The target was an Acinetobacter protein annotated as an excinuclease, possibly a single domain of it, with this sequence: MSIKNICIAFTLGLSGMASVQAADSMHQFNFKEAVDRAVADGVLDGSVKFYLAGTKSGGQILQKGLVTNKKTNGFGKSAENACDHVLRSALIQFQNTAKSRGANAVTNITSFYKSNETRSTTTYDCAKGTAVAGVTLKGDIAKL

The binding site combined β-strands with loops, and presented lysines, small residues and a phenylalanine. The binder was an antibody Fv, which began as: VH: QITLKESGPTLVKPTQTLTLTCTFSGFSLTDDLVQISWIRQPPGKALEWLASIIYESENYYNPSLKSRLTVTKDTSKNQVVLTMTNMDPVDTATYYCARYYTPPDVYWGQGTLVTVSS VL: DIQMTQSPSSLSTSVGDRVTITCRASQDISNYLAWYQQKPGKAPKLLIYDASKHPSGVASRFSGSGSGTDFTFTISSLQPEDVATYFCQQFHSPSLTFGQGTKLEIK

Binder residues carry the prefix H: (heavy chain) or L: (light chain), and target residues carry none. Numbering is sequential along each chain, not by an antibody scheme. All structures, and all judgments of whether a change raised, lowered or preserved binding, were computed rather than measured. Each design was made from, and compared with, the best one so far, called the reference.

In the starting reference, H:L33 lay against K71, A127, V132 and A133, and H:D32 formed a salt bridge with K114. H:Y101 and H:T102 rested on G129, and L:P94 on F75.

Design 1 combined H:D105→L + L:S93→I. The aspartate, in CDR-H3, had rested against Q21, and the serine, in CDR-L3, had grazed F75. Computed binding went down. The variant could not be placed on the target with confidence, so its contacts were unknown. Both changes replaced a polar side chain with a hydrophobic one, which may have been a poor trade at the rim of the interface.

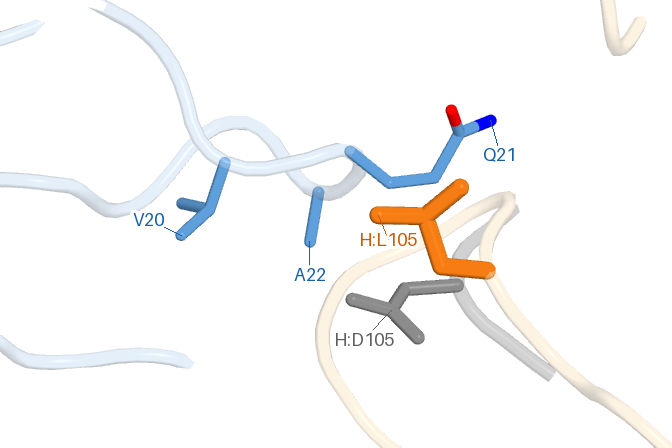
H:D105→L near V20, Q21 and A22, overlaid on the reference pose, with the old side chain in gray, the new one in orange and target residues in blue. Each close-up shows one of several predicted models, with close polar atoms joined by dashes; the text goes by what most predictions agree on, which may be fewer bonds.

Design 2 altered CDR-H3 with H:Y100→R + H:P103→A. The tyrosine had made no consistent contact with the target, and the proline had only brushed T130. The design scored below the reference and gave no reliable binding geometry. Because so little direct contact was at stake, an effect on the shape of the loop was plausible, though it could not be assigned to either change.

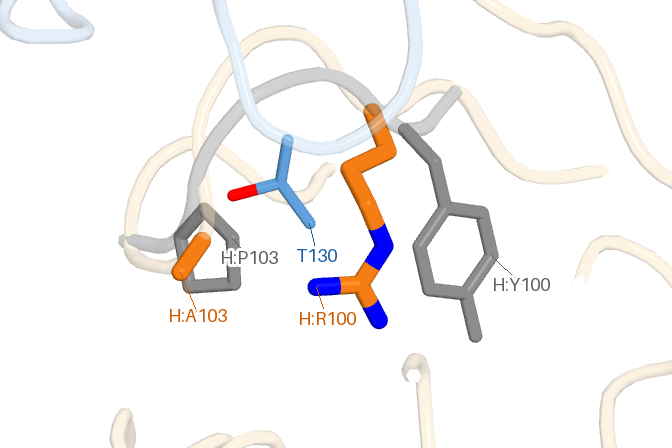
H:Y100→R + H:P103→A with T130, overlaid on the reference pose.

Design 3 carried L:S56→D + L:F91→L. The serine, in CDR-L2, had lacked a regular partner on the target, while the phenylalanine, in CDR-L3, had leaned on T130. This design ranked better and became the reference. L:D56 made a backbone hydrogen bond to Q21, and the smaller L:L91 kept the contact with T130. The Fv also settled into a different position: H:D31 took over the salt bridge with K114, and H:D32 paired with K71. H:L33 lost its contact with K71, and H:Y101 its packing against G129. Giving each lysine an acidic partner may have accounted for the gain, but neither change was tested alone.

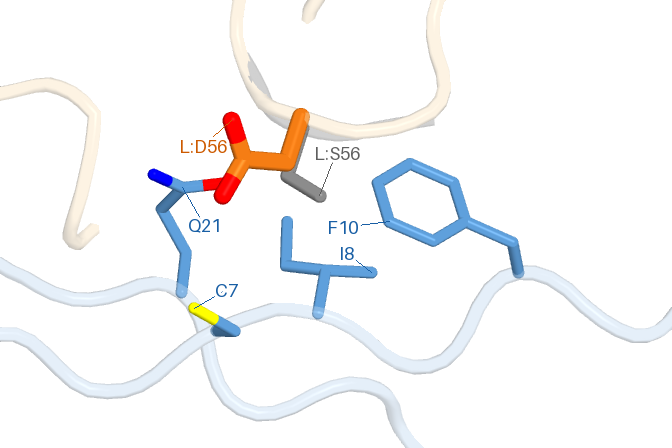
L:S56→D with C7, I8, F10 and Q21, the earlier binder overlaid on the variant's pose.

Design 4 made the single change H:Y60→N in CDR-H2, where the tyrosine had made only glancing contact with F75. It was a far poorer predicted binder, with no dependable model of the complex. So light a contact did not explain so large a drop. The aromatic ring may have supported neighboring binder loops in a way that a small amide could not.

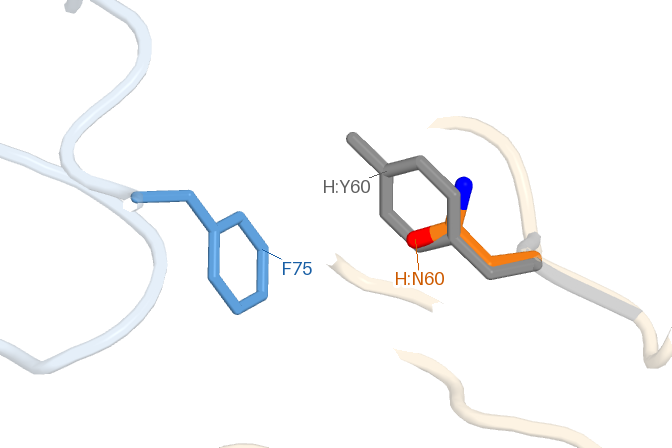
H:Y60→N beside F75, overlaid on the reference pose.

Design 5 paired L:Y32→F + L:D56→S. The tyrosine, in CDR-L1, had lain against G76 and hydrogen-bonded to the backbone of K77 and S78, and the aspartate had made the backbone hydrogen bond to Q21. The design came out far behind in the prediction, and its placement was uncertain. Phenylalanine retained the ring but lacked the hydroxyl needed to bond to the target backbone. That was a likely cost, although the return to L:S56 could also have contributed.

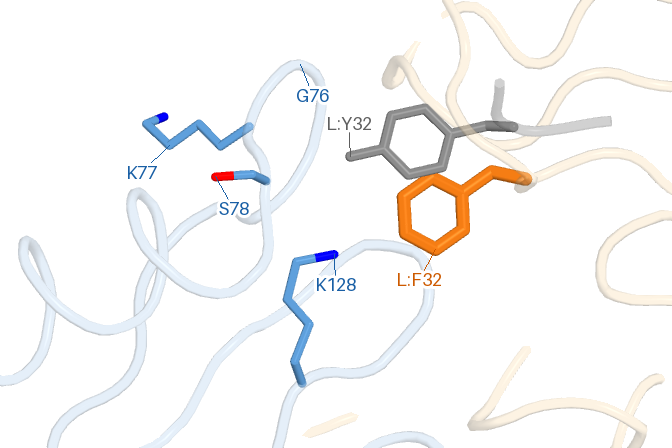
L:Y32→F with G76, K77, S78 and K128.

Design 6 introduced H:T102→R + H:D105→N into CDR-H3. The threonine had lightly touched A23, S25, K128, G129 and T130, and the aspartate had sat against A23. Computed binding fell steeply, and no trustworthy complex emerged. Arginine may have been too long for such a closely surrounded position. Together the changes also made the loop more positive near K128, another possible penalty.

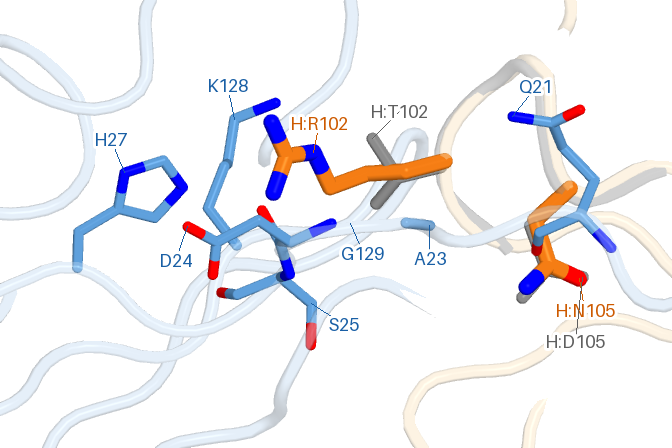
H:T102→R + H:D105→N among A23, D24, S25, K128 and G129, overlaid on the reference pose.

Design 7 consisted of H:V106→T + L:Y32→F. The valine, in CDR-H3, had no lasting contact with the target, whereas the tyrosine had held the loop from G76 to S78. The design ranked far worse, and its contacts could not be established. A second large loss involving L:Y32→F strengthened the case for the hydroxyl, though on both occasions another change came with it.

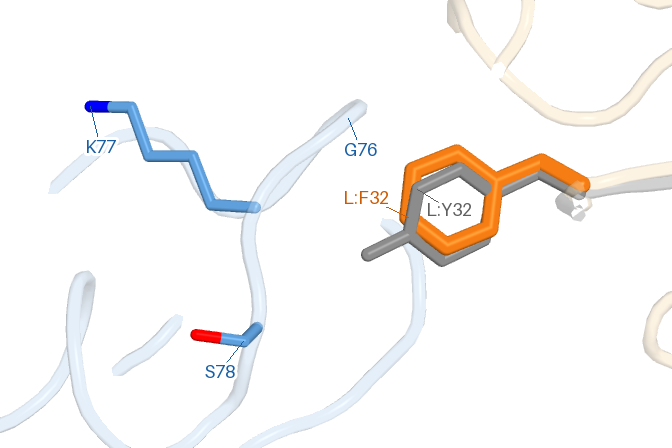
L:Y32→F beside G76, K77 and S78, overlaid on the reference pose.

Design 8 tested H:D32→P in CDR-H1, where the aspartate had lain against K71 and formed a salt bridge with it. It scored far below the reference, without a well-defined position on the target. Proline could not pair with the lysine, and its constrained backbone may also have displaced the adjacent H:D31 and H:L33.

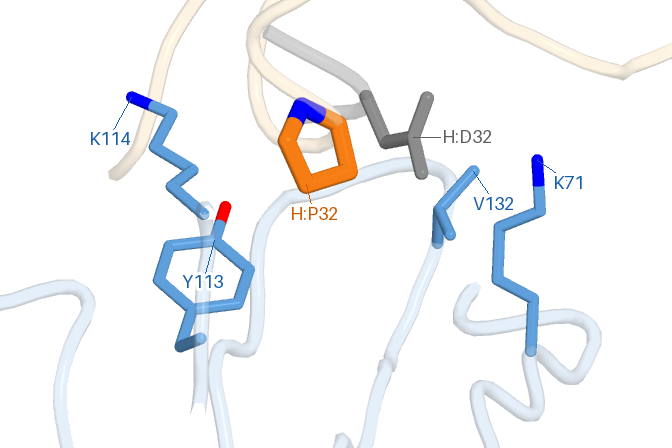
H:D32→P with K71, Y113, K114 and V132, overlaid on the reference pose.

Design 9 tested H:P104→D in CDR-H3, where the proline had rested on Q21. Computed binding went up markedly, and this design became the reference. The contacts did not explain the result, since the new aspartate sat close to D24, a like charge that would ordinarily repel it. One possibility was that removing the proline freed the loop to adopt a more suitable conformation.

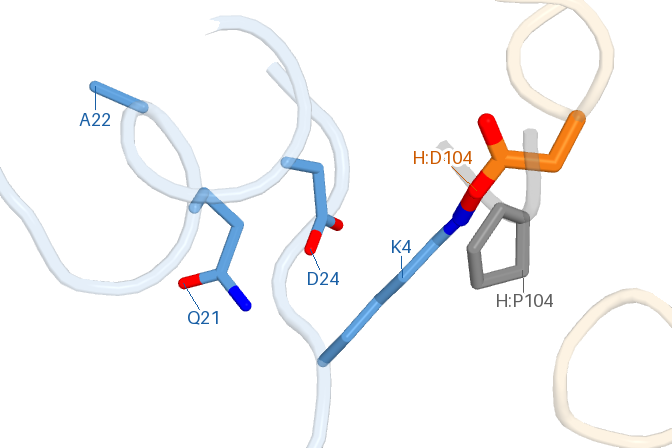
H:P104→D with K4, Q21, A22 and D24.

Design 10 combined H:L33→M + H:E56→Y. The leucine, in CDR-H1, had nestled against A127, K128, G129 and V132, and the glutamate, in CDR-H2, had just reached K71. The pair ranked far worse than the reference. The Fv moved, with H:M33 making a backbone hydrogen bond to N73 and H:Y56 lying against H85, while H:Y101 lost a backbone hydrogen bond to T130. The new contacts apparently did not make up for that bond and the leucine's packing, but the two changes could not be separated.

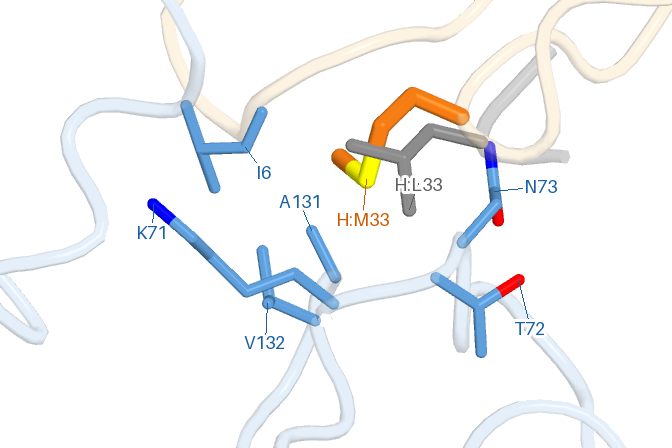
H:L33→M with K71, T72, N73, A131 and V132, the earlier binder overlaid on the variant's pose.

Design 11 carried H:T30→W + L:Y32→N. The threonine, in CDR-H1, had not engaged the target consistently. The tyrosine had covered G76 and K77 and bonded to the backbone of K77 and S78. The result was a poorer predicted binder. H:W30 found no stable partner either, and L:N32 merely skimmed G76. Although capable of hydrogen bonding, asparagine was probably too short to reach the backbone groups that tyrosine had used.

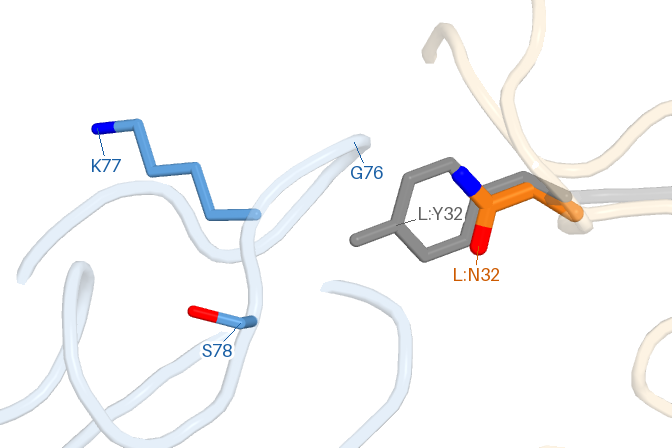
L:Y32→N beside G76, K77 and S78.

Design 12 made the lone change H:L33→Y, replacing the leucine seated on A127, K128, G129 and V132. Computed binding dropped sharply, and the complex could not be modelled with confidence. This patch seemed to suit a compact, branched aliphatic group better than a long, rigid ring with a polar tip.

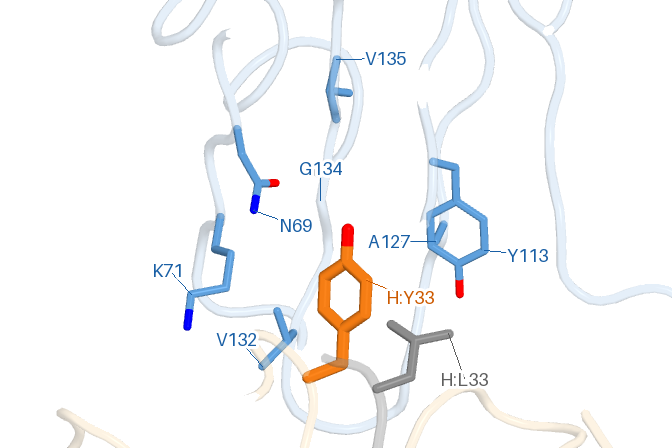
H:L33→Y among N69, K71, Y113, A127 and V132.

Design 13 changed adjacent CDR-H3 residues, H:P103→Q + H:D104→R. The proline had made marginal contact with T130, and the aspartate had been near D24. The design came out ahead in the prediction and became the reference. H:Q103 packed against T130 and hydrogen-bonded to it through both backbone and side chain. H:R104 only brushed D24, but H:T102 gained packing and a hydrogen bond there. A backbone hydrogen bond from H:Y101 to T130 was lost, as was the packing of L:Y32 on K77. Closer engagement of T130 and relief of the repulsion near D24 were both plausible contributors.

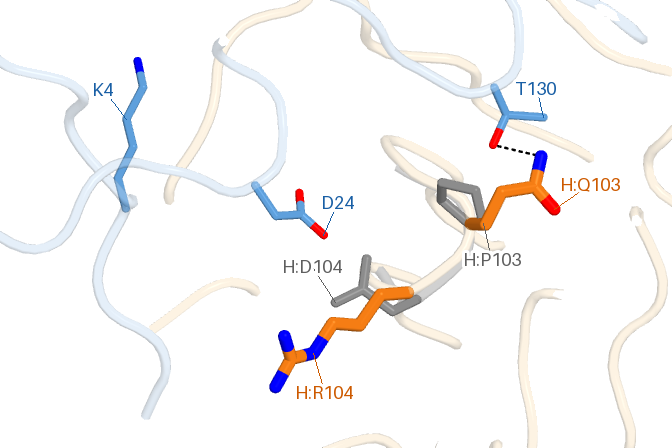
H:P103→Q + H:D104→R with K4, D24 and T130.

Design 14 tested H:L33→W, where the leucine had still been in contact with A127, K128, G129 and V132. It scored far below the reference and yielded no credible placement. As with tyrosine, the aromatic side chain was probably too bulky for the space that leucine filled.

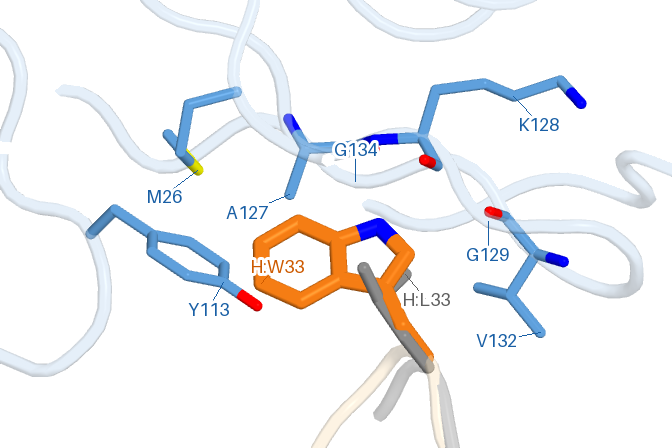
H:L33→W among Y113, A127, K128, G129 and V132, overlaid on the reference pose.

Design 13 was the best overall and a far better predicted binder than the start. It differed from the start by H:P103→Q + H:P104→R + L:S56→D + L:F91→L, giving this sequence: VH: QITLKESGPTLVKPTQTLTLTCTFSGFSLTDDLVQISWIRQPPGKALEWLASIIYESENYYNPSLKSRLTVTKDTSKNQVVLTMTNMDPVDTATYYCARYYTQRDVYWGQGTLVTVSS VL: DIQMTQSPSSLSTSVGDRVTITCRASQDISNYLAWYQQKPGKAPKLLIYDASKHPDGVASRFSGSGSGTDFTFTISSLQPEDVATYFCQQLHSPSLTFGQGTKLEIK

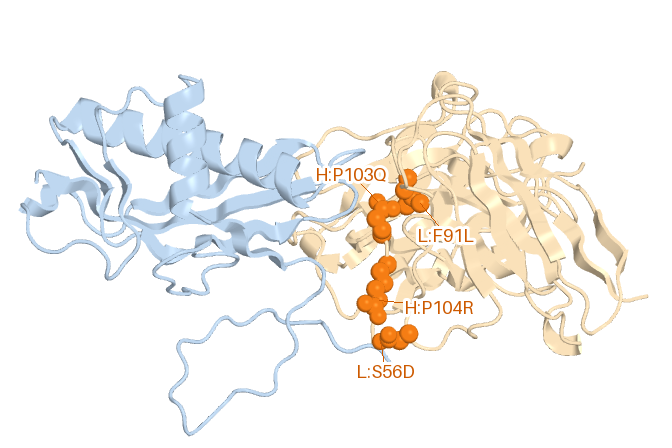
The whole final complex, with the target in pale blue, the binder in pale orange and side chains that differ from the start as orange spheres.

In this confidently modelled interface, the predictions favored acidic side chains facing the target's lysines, with H:D31 at K114 and both H:D32 and H:E56 at K71. They favored a medium-sized aliphatic residue, H:L33, on the patch around A127 and V132, accompanied by H:I54 on A131 and L:L91 on T130. In CDR-H3 they favored polar residues able to form hydrogen bonds, H:T102 with D24 and H:Q103 with T130, alongside a main-chain bond between H:Y101 and T130. The loop from F75 to S78 was held by the ring and hydroxyl of L:Y32, the backbone of L:H92 at G76, and L:P94 at F75.

The predictions argued against aromatic replacements for H:L33, proline at heavy-chain positions 32 or 104, and exchanging the ring of H:Y60 for a small amide, despite its slight contact. On the weaker evidence of paired changes, they also disfavored replacing L:Y32 or crowding the position of H:T102 with arginine.